# Reading the interface of a minibinder for PaREP6

Target, the archaeal protein PaREP6: MEELARYFEDLEEELRRIRRERADWEFINSLPPRLRIALMYYIETGDLYVASRIAGIAAEEFNELRRRAKIPS

Starting design, a 76-residue minibinder: MPEINTMDFTIKAAIRIQKRIVASVTKNFDAFKKTTKEAGDKASDQDKKDIAELDTALAGFKQKLADLQALLPALQ

The two are predicted to dock like this:
């Protein structure tokens, strides 16, 4: 059980690293501050719903923003 | 009690993630607040609304961290 939980924690850290490395930081840094903060939250967590609420836009719109920022899901 | 040990490990992992969330949001939010403060009366109504809503979101993230931390001693 502890070994399985460590495996999932390691996987989440790898996904976070990939999101951070793939992200288009030039695009992200050009955005209004609220959208930039929301995308950085998504990079850290992969949590689309909460990220969209931080951004103040619909989840569908936030998912398109994520895609434009080249952040994998 | 292997289930209890697994719960403890899981709570600690959640705390680490939540600390990262709080740190990341705080850093970027402080920069936004600074820029808006420097604009003073020229700050847009949207920027002021965004700050209020981000304040609420950050408070929620901090409360979740506190709740997770309170769970850890109860499991030991």
């Amino acid at each position: 059980m502890e070994e399985l939980a460590r495996y999932f924690e390691d996987l989440e850290e790898e996904l976070r690293r990939i999101r951070r490395e793939r992200a288009d930081w030039e695009f992200i840094n050009s955005l209004p501050p609220r959208l930039r903060i929301a995308l950085m939250y998504y990079i850290e967590t992969g949590d689309l719903y909460v990220a969209s609420r931080i951004a103040g836009i619909a989840a569908e719109e936030f998912n398109e923003l994520r895609r434009r920022a080249k952040i994998p899901s | 009690m292997p289930e209890i040990n697994t719960m403890d490990f899981t709570i600690k992992a959640a705390i680490r993630i939540q600390k990262r969330i709080v740190a990341s949001v705080t850093k970027n939010f402080d920069a936004f607040k600074k820029t808006t403060k420097e604009a003073g009366d020229k700050a847009s109504d949207q920027d002021k609304k965004d700050i209020a809503e981000l304040d609420t979101a950050l408070a929620g993230f901090k409360q979740k961290l506190a709740d997770l931390q309170a769970l850890l001693p109860a499991l030991q």

The site on the target is mostly helical. Pro33, Ile37, Met40, Tyr41 and Ile54 form a largely nonpolar patch, accompanied by charged residues such as Glu2, Glu9, Arg16, Arg34 and Glu44. The binder meets this surface with two helices.

Every structure and binding outcome here comes from computation, with nothing measured in the laboratory. Each variant is compared with the baseline, meaning the best design so far.

## 1. I17L

Q: What does I17L, in the binder's first helix, do?

A: Predicted affinity increases greatly, and this variant becomes the baseline. Ile17 only grazes target Glu12, whereas Leu17 packs against target Glu44, and binder Phe9 gains contact with target Glu9. The two side chains are isomers, so shape probably matters: leucine branches farther from the backbone and generally suits a helix better.

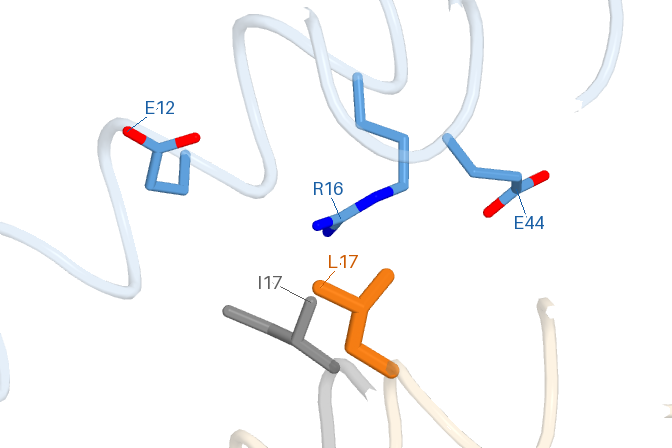
I17L, with the old side chain in gray, the new one in orange, and target Glu12, Arg16 and Glu44 in blue. Each close-up shows one of several predicted models, with close polar atoms joined by dashes; the description keeps to bonds found in a majority of the models.

## 2. F9Y, D50S and E53R

Q: How does F9Y in the first helix fare alongside D50S and E53R in the second?

A: The combination is strongly disfavored by the calculation and is dropped. In the baseline, Phe9 lies against target Ala5, Arg6 and Glu9, while Asp50 and Glu53 form salt bridges with target Arg34. The variant cannot be placed reliably. Removing both acids and putting a positive charge near Arg34 is a plausible cause, although the tyrosine may contribute.

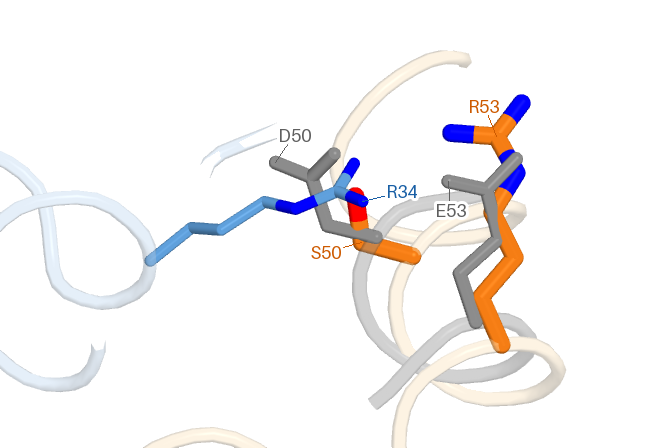
E53R and D50S near target Arg34, with the variant laid onto the earlier design's pose.

## 3. F32L

Q: What follows from F32L, in the first helix?

A: It is predicted to destabilize the complex severely, so Phe32 stays. The phenyl ring rests on target Pro33, and with leucine no dependable binding arrangement emerges. Aromatic faces pair well with proline rings, an interaction that the smaller, branched leucine probably cannot reproduce.

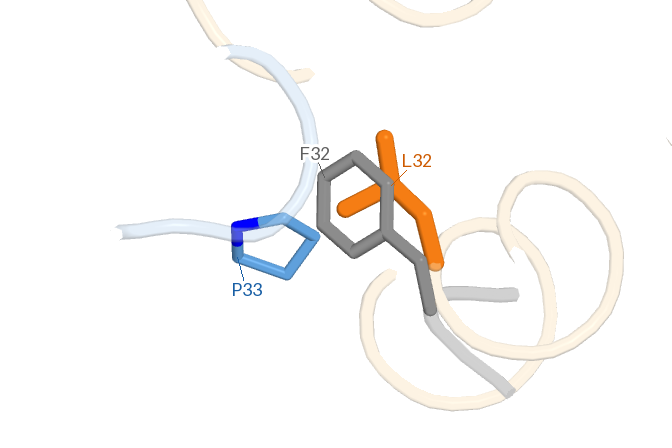
F32L beside target Pro33.

## 4. N5D, F29L and F32W

Q: What happens when the first helix takes N5D, F29L and F32W together?

A: The predicted effect is neutral, and the baseline stands. Asn5 brushes target Glu2, where Asp5 brings a like charge close, and position 29 skims target Ile37 before and after. Trp32 keeps the contact with target Pro33 and adds Arg34. Elsewhere, binder Leu54 gains target Ile54, while binder Glu53 stops packing against Arg34. These gains and losses may cancel.

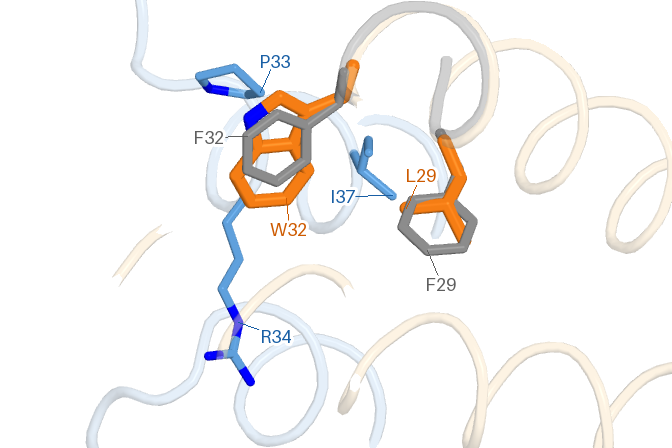
F32W and F29L with target Pro33, Arg34 and Ile37.

## 5. T6Y, N28Y and Q46W

Q: What comes of T6Y and N28Y in the first helix, plus Q46W in the second?

A: Predicted affinity decreases sharply, and none is kept. In the baseline, Thr6 lightly touches target Met1, Glu2 and Ala5, Gln46 grazes target Arg34, and Asn28 sits against target Ile37 and Met40. The variant's placement is uncertain. A large ring may crowd the already packed position 28, but no single replacement can be blamed.

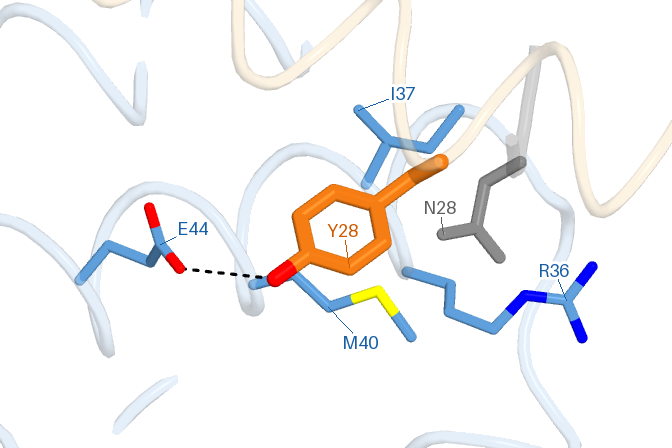
N28Y among target Arg36, Ile37, Met40 and Glu44.

## 6. L54F

Q: How does the second helix respond to L54F?

A: The predicted effect is strongly negative, so Leu54 remains. Leucine packs against target Arg34 and Ile37, while phenylalanine meets Pro33 and Ile37 with the binder displaced. Binder Phe9, Ile21 and Asp50 lose their packing against target Arg6, Thr45 and Arg34, respectively. The ring seems too bulky to fit without disturbing distant contacts.

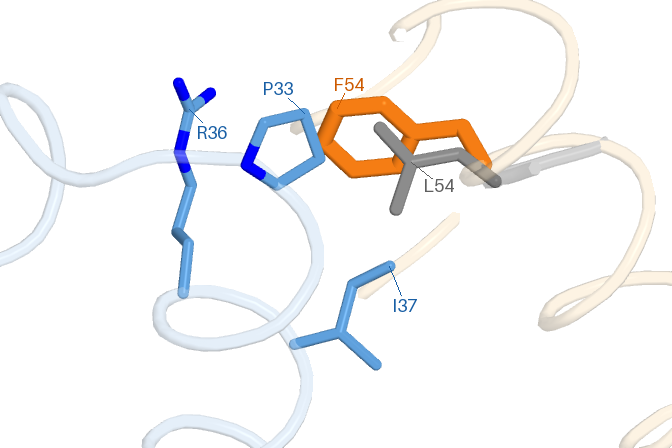
L54F with target Pro33, Arg36 and Ile37, the old binder laid onto the new pose.

## 7. N5D

Q: What does N5D do by itself?

A: Predicted affinity is essentially unchanged, and Asn5 is retained. Either side chain makes only glancing contact with target Glu2. This early part of the first helix is probably exposed enough to tolerate another negative charge.

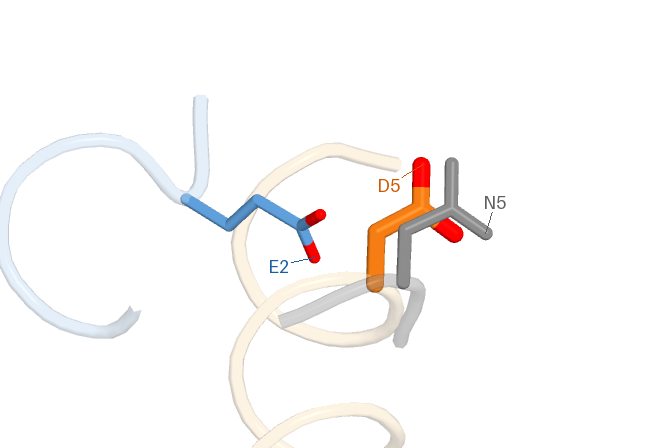
N5D near target Glu2.

## 8. F61W

Q: What is the result of F61W, in the second helix?

A: The calculation neither favors nor disfavors it, so Phe61 stays. Phenylalanine contacts target Tyr41 and Ile54, whereas tryptophan keeps only Ile54 and the binder shifts. Binder Ile21 and Val25 reach target Val50 and Ile54, respectively, binder Ser24 hydrogen-bonds to target Glu44, and the two chains' Arg20 residues separate. This may offset binder Phe9 losing target Arg6 and Glu9.

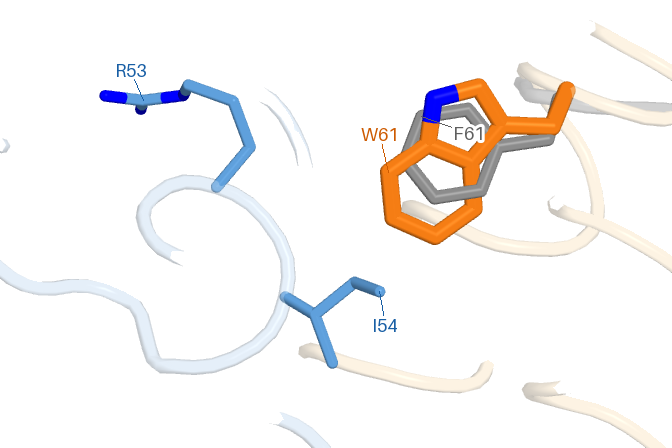
F61W with target Arg53 and Ile54, the old binder laid onto the new pose.

## 9. S24M

Q: How does S24M, in the first helix, compare with the baseline?

A: It is predicted to stabilize the complex substantially and joins I17L in the baseline. Ser24 hardly reaches target Met40, but Met24 packs against both Met40 and Tyr41. Its long, flexible side chain probably covers nonpolar surface that the small, polar serine leaves unfilled.

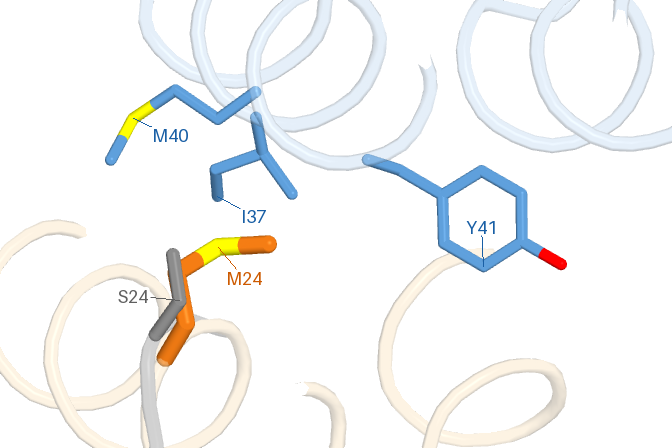
S24M with target Ile37, Met40 and Tyr41.

## 10. F32W

Q: What does F32W do alone on this baseline?

A: It is predicted to be deleterious and is not adopted. Phe32 contacts target Pro33, and Trp32 extends to Arg34 as well. Binder Thr6 gains target Glu2, but binder Leu54 loses Arg34, suggesting that the larger ring competes with existing packing. The neutral result in variant 4 comes with two other replacements and without Met24, so the cost may depend on context.

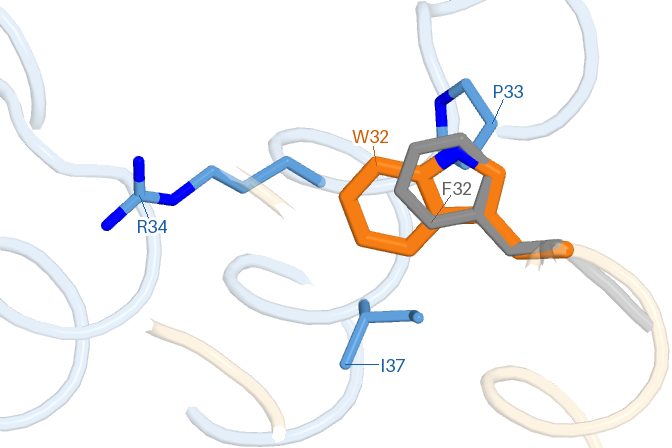
F32W beside target Pro33, Arg34 and Ile37.

## 11. M24A

Q: What happens with M24A?

A: Predicted affinity decreases steeply, so Met24 is kept. Packing against target Met40 and Tyr41 dwindles to a faint touch on Met40. Binder Thr6 and Leu17 gain contacts with target Glu2 and Glu44, respectively, without making up the loss. Alanine and serine both fall far short of methionine, which suggests that this position needs reach.

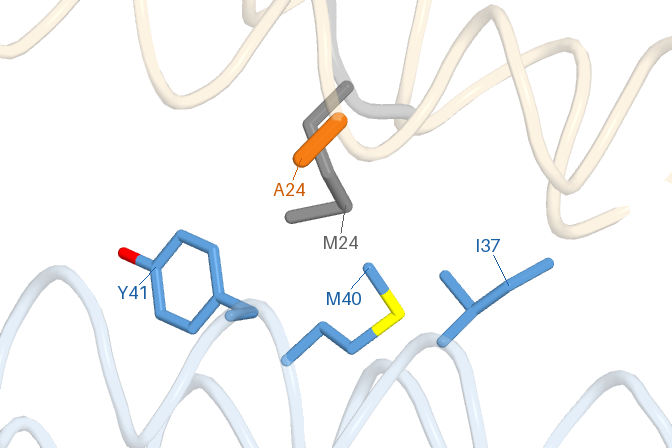
M24A with target Ile37, Met40 and Tyr41.

## 12. F61Y

Q: How does F61Y, which adds a hydroxyl group, fare?

A: The calculation disfavors it heavily, and the baseline is unchanged. Phe61 lies against target Tyr41 and Ile54, but the tyrosine variant has no trustworthy bound model. One possible reason is that the hydroxyl would enter a nonpolar spot without a hydrogen-bond partner.

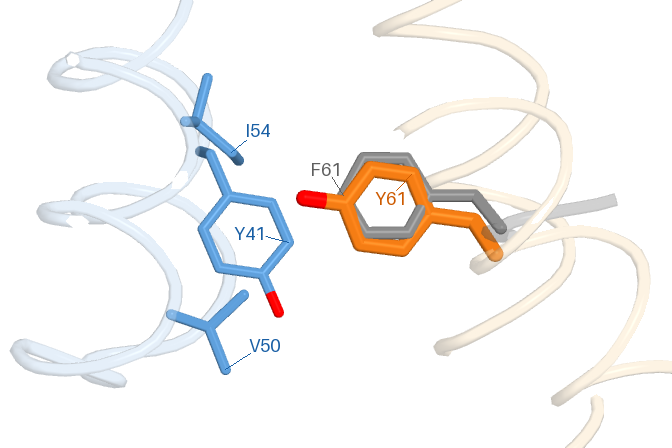
F61Y near target Tyr41, Val50 and Ile54.

## 13. F29L

Q: What does F29L, in the first helix, contribute alone?

A: It is predicted to be neutral, and this variant is set aside. Both side chains only skim target Ile37, and binder Val25 loses its packing against that residue. Position 29 appears too peripheral for the ring to matter much.

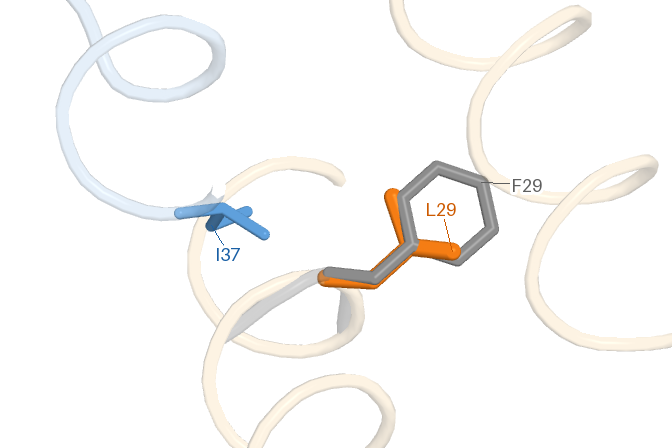
F29L beside target Ile37.

## 14. M1S, D8I and F29L

Q: What if F29L comes with M1S in the binder's opening loop and D8I in its first helix?

A: The predicted effect is positive, and all three enter the baseline. Binder positions 1 and 8 have no persistent target contact before or after, and position 29 still just brushes target Ile37. Binder Leu17 regains target Glu44, while binder Val25 loses Ile37. Since F29L alone is neutral, the gain probably involves M1S, D8I or the combination, but the contacts do not clearly explain it.

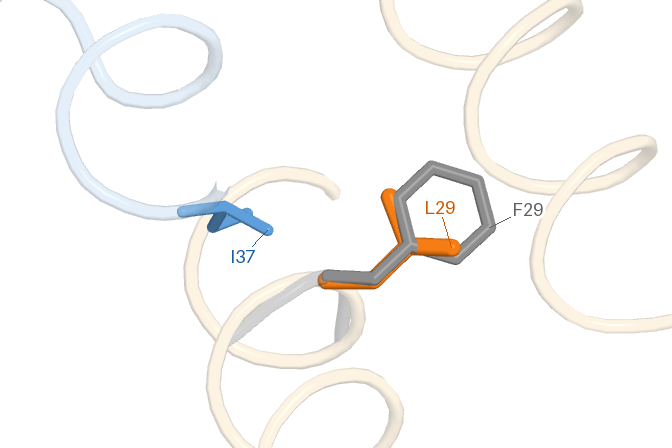
F29L with target Ile37.

## 15. I21V

Q: What follows from shortening a first-helix side chain with I21V?

A: Predicted affinity stays about level, and Ile21 remains. Isoleucine packs against target Tyr41 and Thr45, while valine keeps only Tyr41. The Thr45 contact therefore seems dispensable.

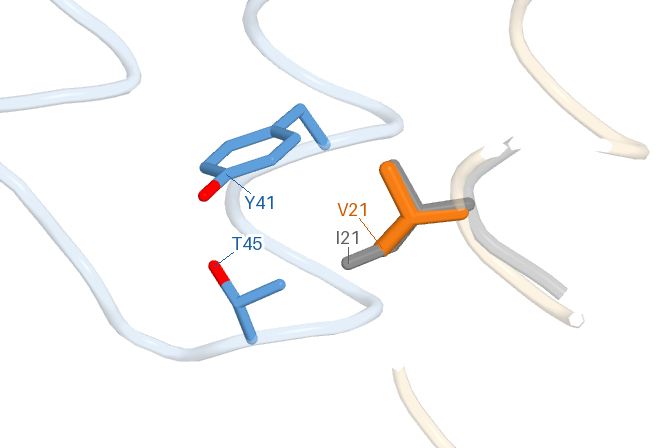
I21V with target Tyr41 and Thr45.

## 16. L17W

Q: How does the first helix take L17W?

A: The replacement is predicted to be neutral, so Leu17 stays. Leucine contacts target Glu44, whereas tryptophan lies across target Glu9, Glu12, Glu13 and Arg16 and hydrogen-bonds to Glu9. Binder Arg16 gains salt bridges with Glu9 and Glu13, while binder Arg20 loses its bridge to Glu44. That loss, and the cost of shielding charged groups from water, may balance the added contacts.

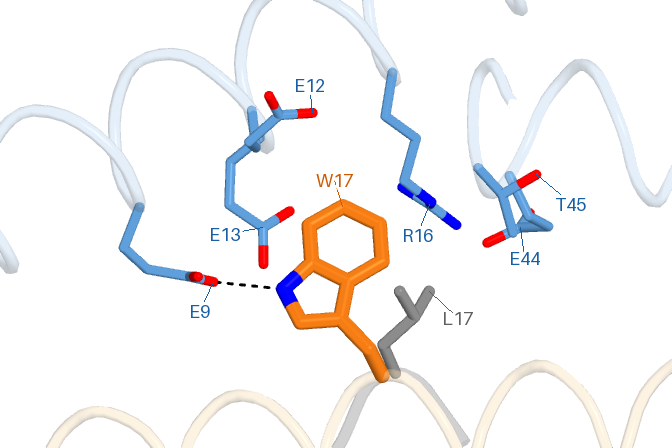
L17W among target Glu9, Glu12, Glu13, Arg16, Glu44 and Thr45.

## 17. F61L

Q: What happens when F61L removes a ring from the second helix?

A: The calculation shows no clear preference, and Phe61 is retained. Packing against target Tyr41 and Ile54 gives way to a light touch on Tyr41. Binder Val25 recovers target Ile37, and binder Leu17 trades target Glu44 for target Arg16. With leucine and tryptophan both tolerated, tyrosine's predicted penalty more likely reflects its hydroxyl than its size.

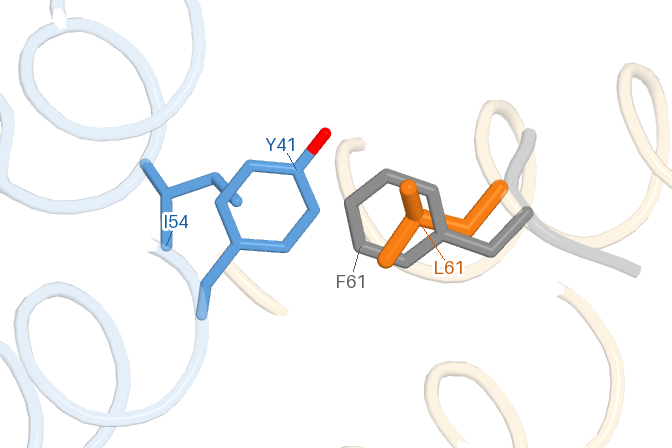
F61L with target Tyr41 and Ile54.

## The resulting design

The best design overall is variant 14: SPEINTMIFTIKAAIRLQKRIVAMVTKNLDAFKKTTKEAGDKASDQDKKDIAELDTALAGFKQKLADLQALLPALQ

It carries M1S, D8I, I17L, S24M and F29L. Its predicted affinity is far above that of the start, and its interface is modelled with confidence.

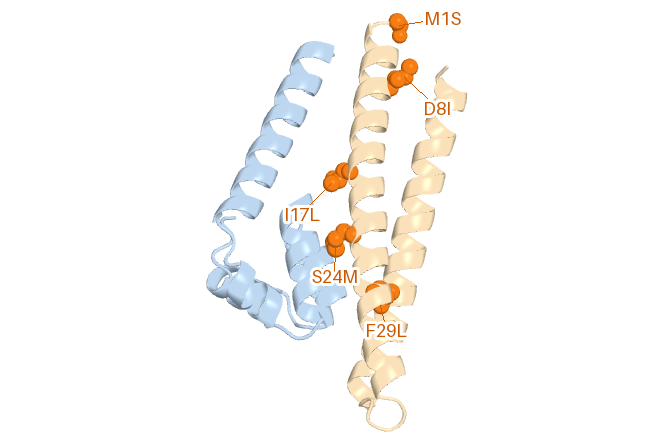
The whole final complex, with the target in pale blue, the binder in pale orange, and side chains that differ from the start as orange spheres.

## What PaREP6 wants from a binder

The predictions favor well-fitted nonpolar side chains over the target's hydrophobic patch. Binder position 24 does best with a long one, methionine, reaching target Met40 and Tyr41. Position 32 favors phenylalanine against target Pro33, and position 54 favors leucine against target Arg34 and Ile37. Near target Tyr41 there is more freedom: binder position 21 accepts isoleucine or valine, and position 61 accepts phenylalanine, leucine or tryptophan. At position 17, leucine is much preferred to isoleucine, and tryptophan does about as well as leucine.

Around this core, the final model places binder Phe9 against target Ala5, Arg6 and Glu9. Binder Thr6 hydrogen-bonds to the backbone of target Glu2, and binder Asn28 to target Arg36. Salt bridges join binder Asp50 and Glu53 to target Arg34, and binder Arg20 to target Glu44. These are reasonable to preserve, though none of these residues is replaced alone.

The predictions argue against a short side chain at binder position 24, leucine or (less strongly) tryptophan at 32, phenylalanine at 54 and tyrosine at 61. They also disfavor large rings placed together at 6, 28 and 46, and the combination of F9Y with D50S and E53R. Added bulk is favored where it appears to fill a gap, but more contacts alone do not ensure higher predicted affinity.